# Tuning a nanobody against a DUF167 protein

The target was a DUF167 domain-containing protein from Chloroflexota: MSEPRLHNGKKGAALTVRVVPGSEKDGIVAVLKDGTLKVGVQAQGEAVNNALLAFLAELFEVPVTKFEIVAGASGVDKLISVLDVDVQTVQEKVFARLQ

The starting binder was a 126-residue nanobody (VHH): EVQLVESGGGLVQPGGSLRLSCAASGRTDNTGIMAWFRQAPGQEREFVAGIYLSLGIPLYADSVRGRFTNSRDNSKNTLYLQMNSLRAEDTAVYYCAAIELNEEGEVRSLNDPKYWGQGTLVTVSS

The site combined strand residues of the target (Val29, Ala30, Val31, Leu32, Gly35, Lys38), helix residues (Gln91, Glu92, Phe95) and loop residues (Met1, Lys33, Asp34, Leu98, Gln99). Numbering runs sequentially along each chain, without an antibody scheme.

Every structure and binding outcome here was computed from a structure prediction, and none was measured. Each variant was built on the best design so far, called the reference, and compared with it. The first reference was the starting nanobody, which could not be placed on the target with confidence.

## Variant 1: R108E

Once R108E was in the sequence, predicted affinity was lower. The substitution reversed a charge in CDR3, but neither version had a reliable pose, so no contact could explain the drop. The starting design remained the reference.

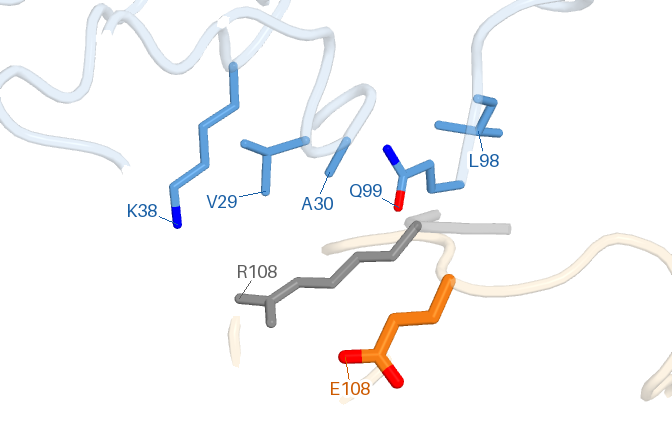
R108E near target Val29, Lys38 and Leu98, with the old side chain in gray, the new one in orange and target residues in blue. These views use one predicted model apiece and draw its polar contacts as dashes; only those that persist from model to model count as bonds in the text.

## Variant 2: N111L

N111L was flagged for a predicted loss of affinity. Leucine removed a CDR3 amide capable of hydrogen bonding, and the binder's placement stayed uncertain. Asn111 was kept.

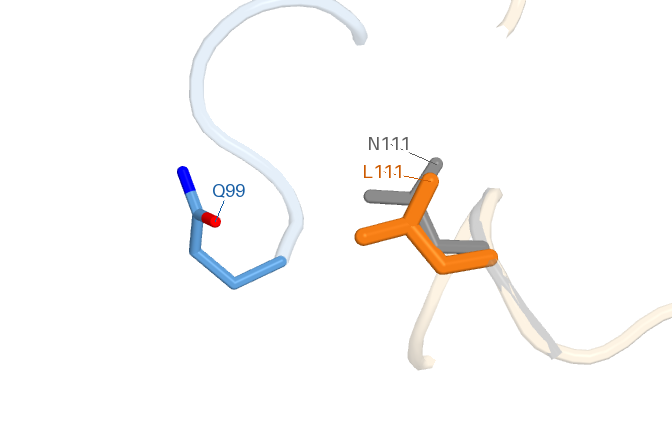
N111L beside target Gln99.

## Variant 3: L101D and S109A

The binder with L101D and S109A was predicted to be weaker than the reference. CDR3 gained an acid and lost a hydroxyl without finding a dependable pose, and both substitutions were dropped.

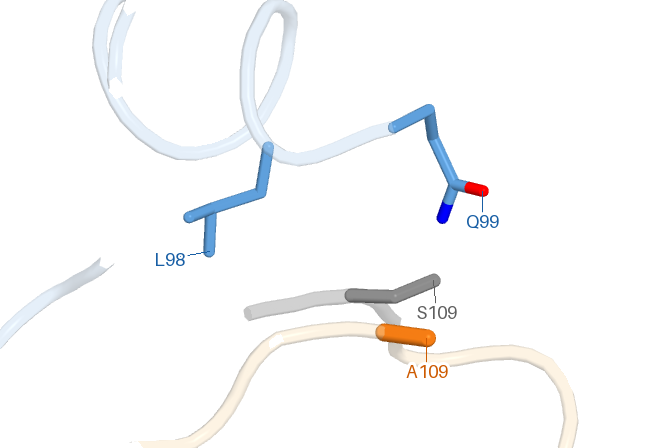
S109A near target Leu98 and Gln99.

## Variant 4: L55F and S109N

When the binder carried L55F and S109N, its computed affinity fell. An aromatic ring in CDR2 and an amide in CDR3 left the interface undefined. Neither was retained.

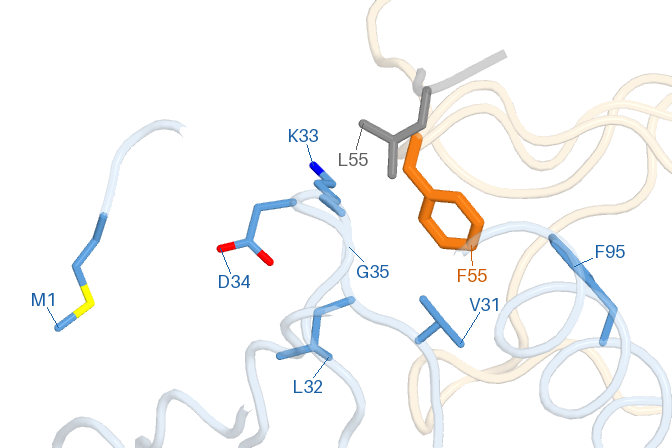
L55F near target Met1, Val31 to Gly35, and Phe95.

## Variant 5: I33F, L101Q and E106W

The model estimated that I33F, L101Q and E106W together diminished binding. Large rings in CDR1 and CDR3 offered more surface to bury, but no convincing pose emerged and the set was discarded.

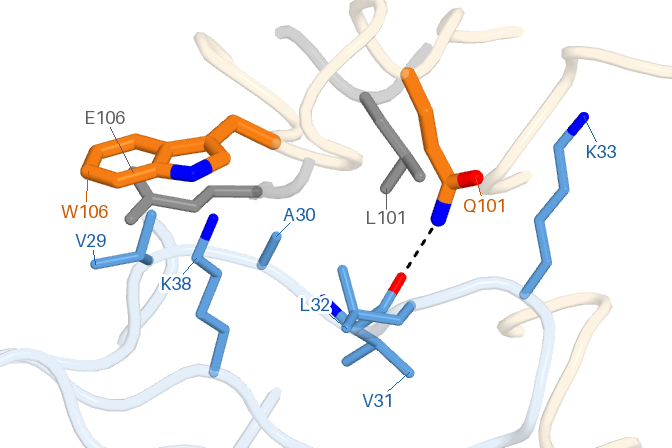
E106W and L101Q near target Val29 to Lys33 and Lys38, with the old binder overlaid on the new pose.

## Variant 6: E106R, R108K and S109A

With E106R, R108K and S109A in place, expected affinity was lower. CDR3 became more positive, yet its position on the target remained unresolved. The reference stood.

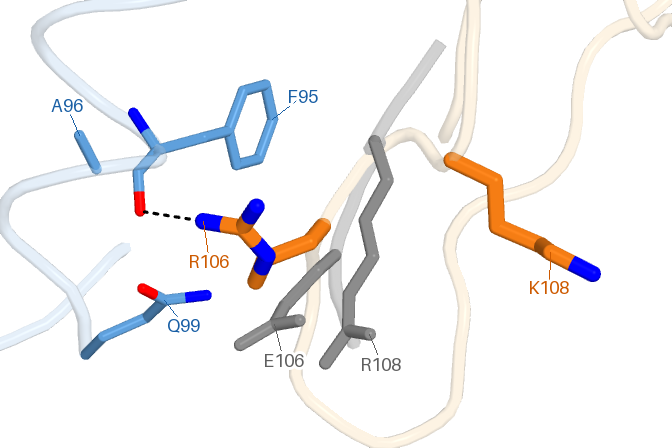
E106R and R108K near target Phe95, Ala96 and Gln99, with the old binder overlaid on the new pose.

## Variant 7: L55Y and S109Y

L55Y with S109Y drew a prediction of lost affinity. The tyrosines added bulk to CDR2 and CDR3, again without trustworthy contacts to interpret. Both were set aside.

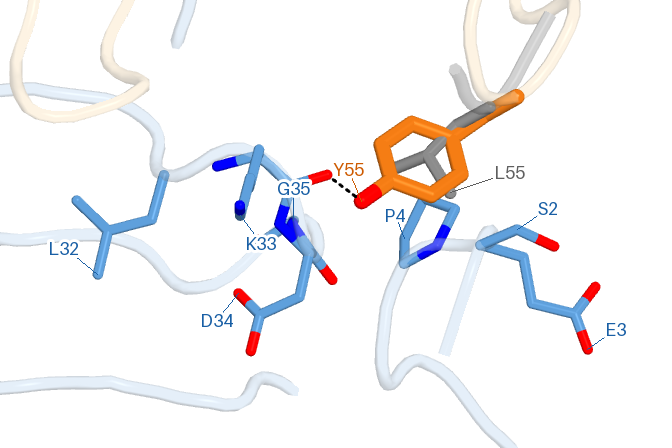
L55Y near target Ser2 to Pro4 and Leu32 to Gly35.

## Variant 8: Y52F and E100L

The binder with Y52F and E100L was predicted to be far stronger than the reference, and it settled into a confident pose. In CDR2, Phe52 nestled against target Val31, Lys33 and Phe95. A ring without a hydroxyl plausibly suited this patch, since even lysine offers a nonpolar stem.

Leu100 in CDR3 made no consistent target contact, so any contribution was probably indirect. This variant could not divide the credit between the two substitutions, and both entered the new reference.

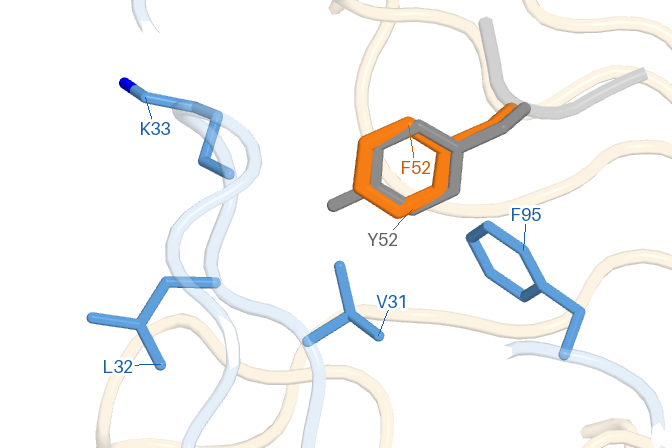
Y52F among target Val31, Leu32, Lys33 and Phe95.

## Variant 9: F52I and V107E

When the binder carried F52I and V107E, its predicted affinity fell sharply and the pose became unreliable. Isoleucine replaced the flat ring that had spanned target Val31, Lys33 and Phe95. Glutamate put a charge at position 107, whose backbone had hydrogen-bonded to that of target Val31. Either could have disrupted this nonpolar region, and neither was kept.

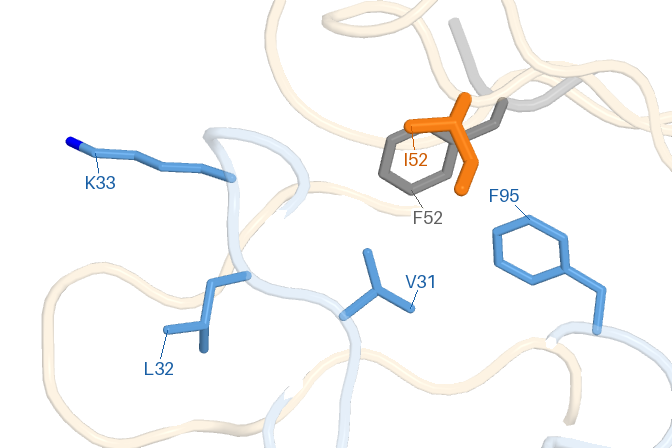
F52I among target Val31, Leu32, Lys33 and Phe95.

## Variant 10: L55I, V107I and R108L

The model estimated that L55I, V107I and R108L greatly diminished binding. Binder Leu55 had only grazed target Lys33 to Gly35, and Val107 had paired with Val31 through its backbone. Arg108 had sat near the like charge of target Lys38, so removing it might have seemed helpful. Instead the defined pose disappeared, for reasons the old contacts did not reveal. The reference was unchanged.

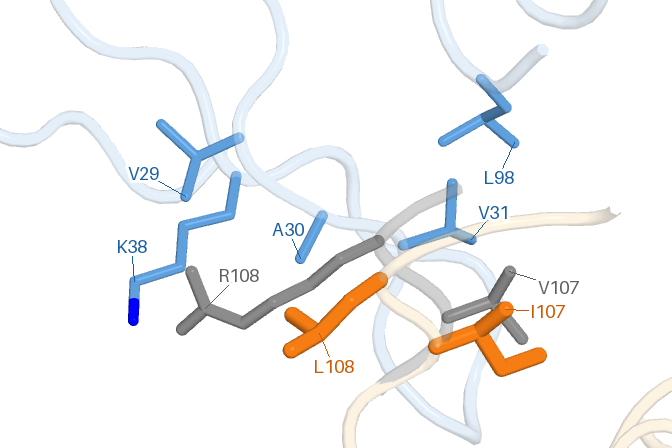
R108L and V107I near target Val29 to Val31, Lys38 and Leu98.

## Variant 11: L55W, V107I and S109L

Once L55W, V107I and S109L were introduced, computed affinity was much lower, although a pose survived. Trp55 reached target Leu6, Val31, Gly35, Gln91 and Val94, and hydrogen-bonded to the Gly35 backbone. Ile107 preserved the backbone bond to Val31. Leu109 leaned on target Leu98, giving up serine's packing and hydrogen bond with Gln99.

Elsewhere, binder Phe47, Phe52 and Ile57 gained contacts with target Phe95, Leu98 and Val87, respectively. But target Lys33 lost its packing with binder Thr31 and Phe52, and its backbone hydrogen bond from Ser54. The added nonpolar contact apparently could not repay the losses at Lys33 and Gln99, and the variant was dropped.

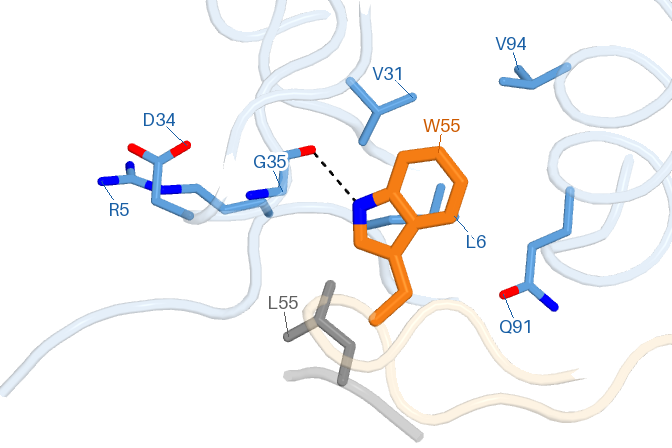
L55W near target Leu6, Val31, Gly35, Gln91 and Val94.

## Variant 12: R108W and S109H

R108W with S109H was flagged for a large predicted loss of affinity. Two rings replaced the arginine near target Lys38 and the small serine bonded to the Gln99 backbone. The binder no longer docked convincingly, perhaps through crowding or loss of that bond. Neither was carried forward.

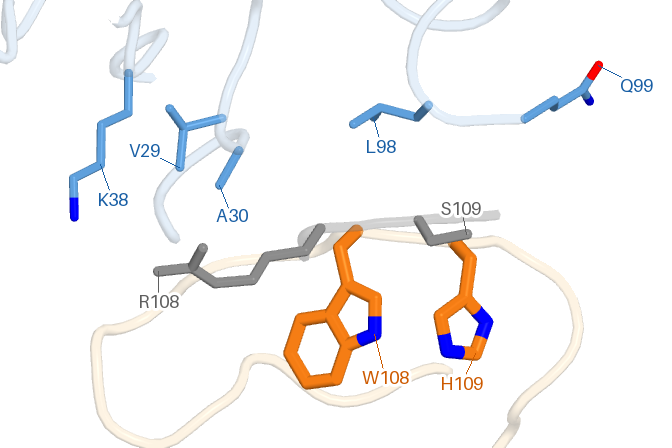
R108W and S109H near target Val29, Ala30, Lys38, Leu98 and Gln99.

## Variant 13: E106N and S109G

The binder with E106N and S109G was predicted to be far weaker and lacked a reliable pose. Its Glu106 had rested on target Ala30 and Leu32 while forming a salt bridge with Lys38, which the shorter, neutral asparagine could not reproduce. Glycine also removed the side chain that had met target Gln99. CDR3 may have lost two anchors at once, and the reference kept both.

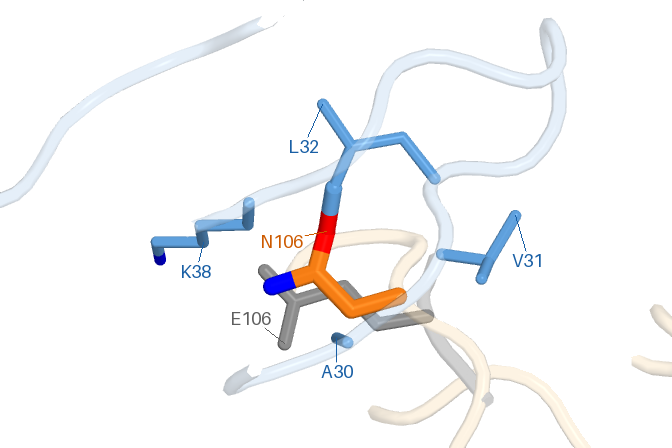
E106N near target Ala30, Val31, Leu32 and Lys38.

## Variant 14: P58L

When the binder carried P58L, its predicted affinity rose. Pro58 in CDR2 had just brushed target Gln88, and leucine made no lasting contact, so direct packing did not explain the gain. Removing proline's backbone constraint may have helped neighboring residues settle. This variant became the reference.

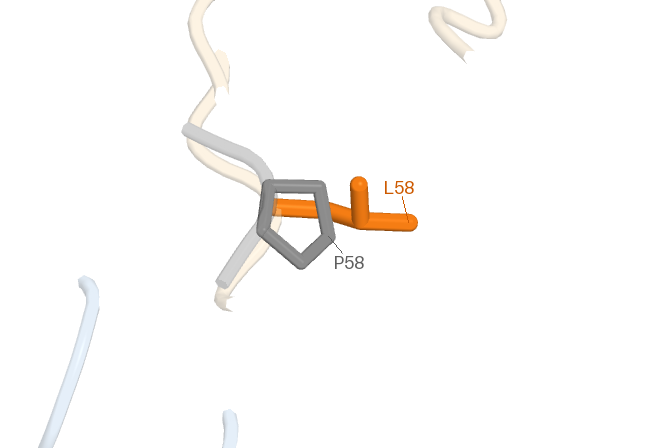
P58L, with no target residue close enough to be drawn.

## Variant 15: I33L, S54T and L59I

The model estimated that I33L, S54T and L59I diminished binding. Binder positions 33 and 59 still touched target Phe95, and Thr54 kept the hydrogen bond to the Lys33 backbone while adding packing there. The contacts gave no clear cause, though altered side-chain branching may have worsened the fit. All three were left behind.

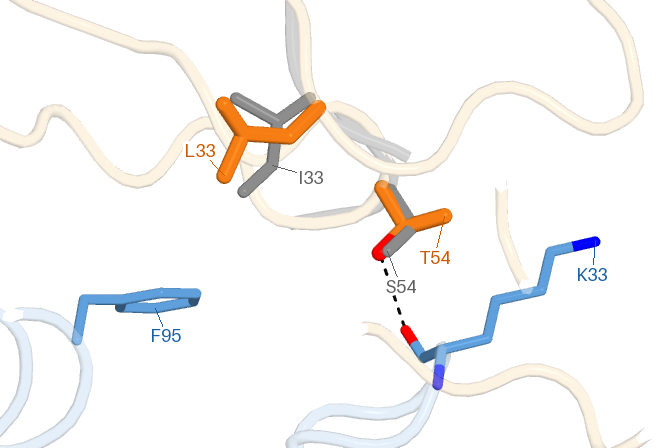
S54T and I33L with target Lys33 and Phe95.

## Variant 16: F52Y

With F52Y alone in the sequence, expected affinity was far lower. Tyr52 still lay against target Val31 and Phe95 and gained a hydrogen bond to the Leu32 backbone, but it lost the packing on Lys33.

This reversal isolated the effect of one hydroxyl and supported a major role for Y52F in variant 8. The new bond probably did not offset the cost of fitting a polar group into that space. Phe52 stayed.

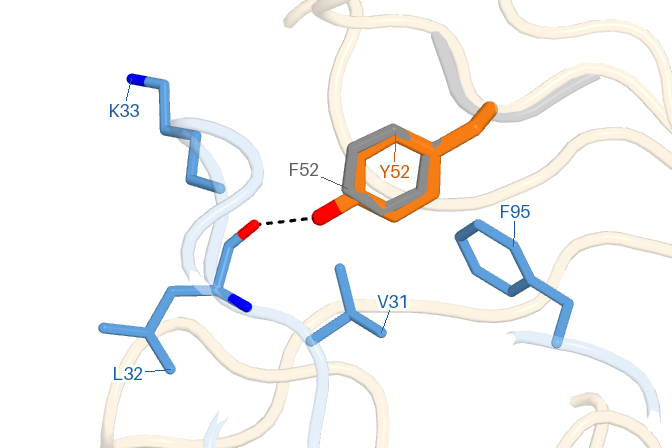
F52Y among target Val31, Leu32, Lys33 and Phe95.

## Variant 17: I33V, F52Y and L100V

I33V, F52Y and L100V were flagged for a steep predicted drop in affinity. Tyr52 again traded packing on target Lys33 for a bond to the Leu32 backbone. The binder's shorter Val33 no longer held contact with Phe95, and position 100 remained without a steady partner. F52Y alone had caused a large drop, so the valines' effects were unclear. The set was discarded.

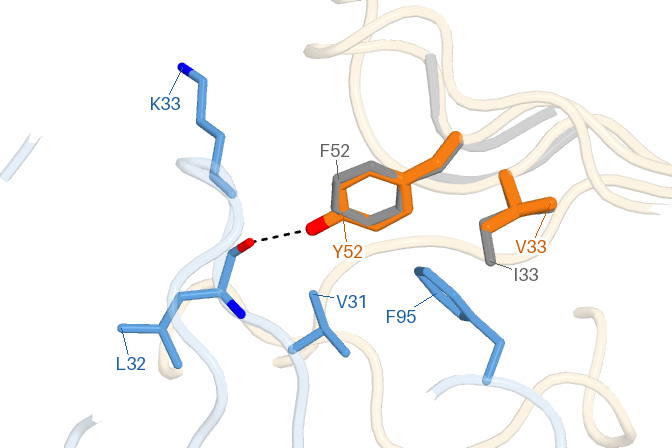
F52Y and I33V near target Val31, Leu32, Lys33 and Phe95.

## Variant 18: L58R, L101F and L110M

The binder with L58R, L101F and L110M was predicted to be stronger than the reference. Arg58 made only glancing contact with target Glu92, and Phe101 packed against Lys33 as leucine had. Met110 kept the contact with target Phe95 and extended it to Leu98, a plausible use of methionine's longer, flexible chain. No substitution could be credited individually, and all three joined the reference.

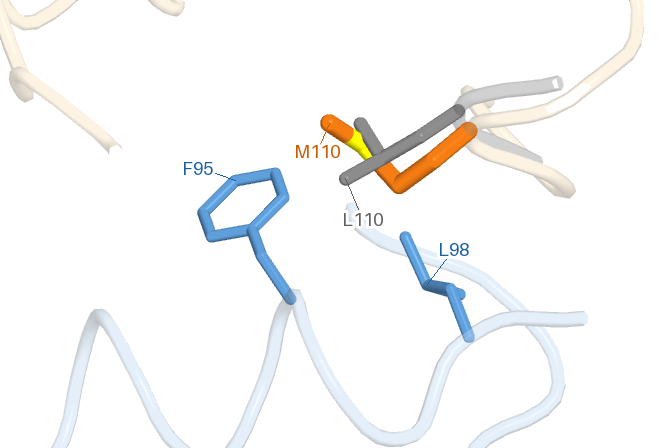
L110M with target Phe95 and Leu98.

## Variant 19: F52Y, L55I and G105K

When the binder carried F52Y, L55I and G105K, its computed affinity fell steeply and no dependable pose remained. Besides restoring the unfavorable hydroxyl, the variant altered Leu55, which had skimmed target Met1 and Lys33 to Gly35. It also replaced Gly105, whose backbone had bonded to that of target Lys33. Lysine there may have strained the loop or repelled Lys33, but F52Y could account for much of the loss. The reference stood.

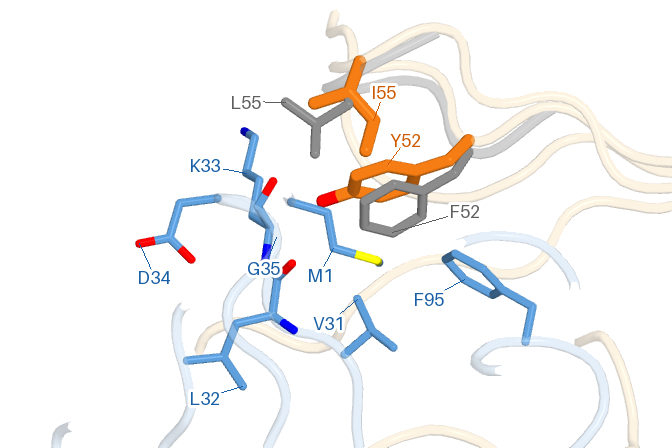
F52Y and L55I near target Met1, Val31 to Gly35, and Phe95, with the variant overlaid on the earlier design's pose.

## The final design

Variant 18 was the best overall, carrying Y52F, P58R, E100L, L101F and L110M relative to the start. It had a confidently modelled interface and far better predicted binding than the starting nanobody.

Its sequence was: EVQLVESGGGLVQPGGSLRLSCAASGRTDNTGIMAWFRQAPGQEREFVAGIFLSLGIRLYADSVRGRFTNSRDNSKNTLYLQMNSLRAEDTAVYYCAAILFNEEGEVRSMNDPKYWGQGTLVTVSS

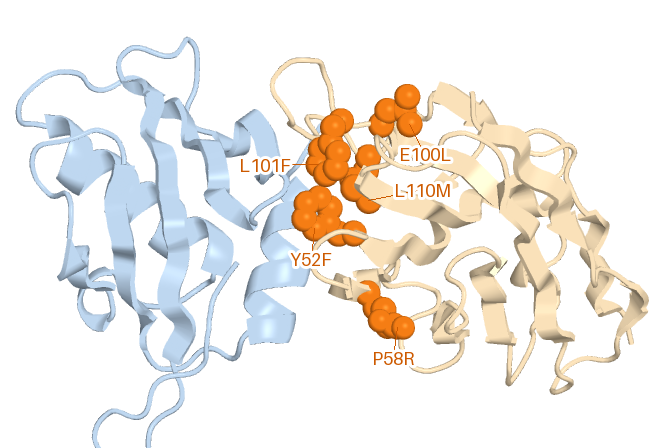
The final complex, with the target in pale blue, the binder in pale orange and side chains that differ from the start as orange spheres.

## What this target wants from a binder

The predictions favored nonpolar packing around target Phe95, supplied by binder Ile33, Phe52, Ile57, Leu59 and Met110. The clearest preference was for phenylalanine over tyrosine at 52, where the ring also reached target Val31 and Lys33. Binder Phe101 and Ser54 further enclosed Lys33, with the serine bonding to its backbone.

The favored design also kept a set of polar anchors, although their individual value was not isolated in this pose. Binder Gly105 and Val107 paired backbone to backbone with target Lys33 and Val31. An acid at 106 met target Lys38, and framework Arg65 formed a salt bridge with target Glu92. The small polar Ser109 and Asn111 bonded to the backbone of target Gln99. Away from close contact, leucine or arginine at 58 featured in better designs than proline did.

The predictions argued against a hydroxyl on the ring at 52, and against combinations that gained bulk while giving up contacts with target Lys33 or Gln99. They never rewarded a variant that replaced binder Leu55, Glu106 or Ser109, or even Arg108 with its like-charged neighbor, though most of those substitutions came in groups. Overall, they favored a close nonpolar fit around Phe95 that left the backbone hydrogen bonds and salt bridges intact.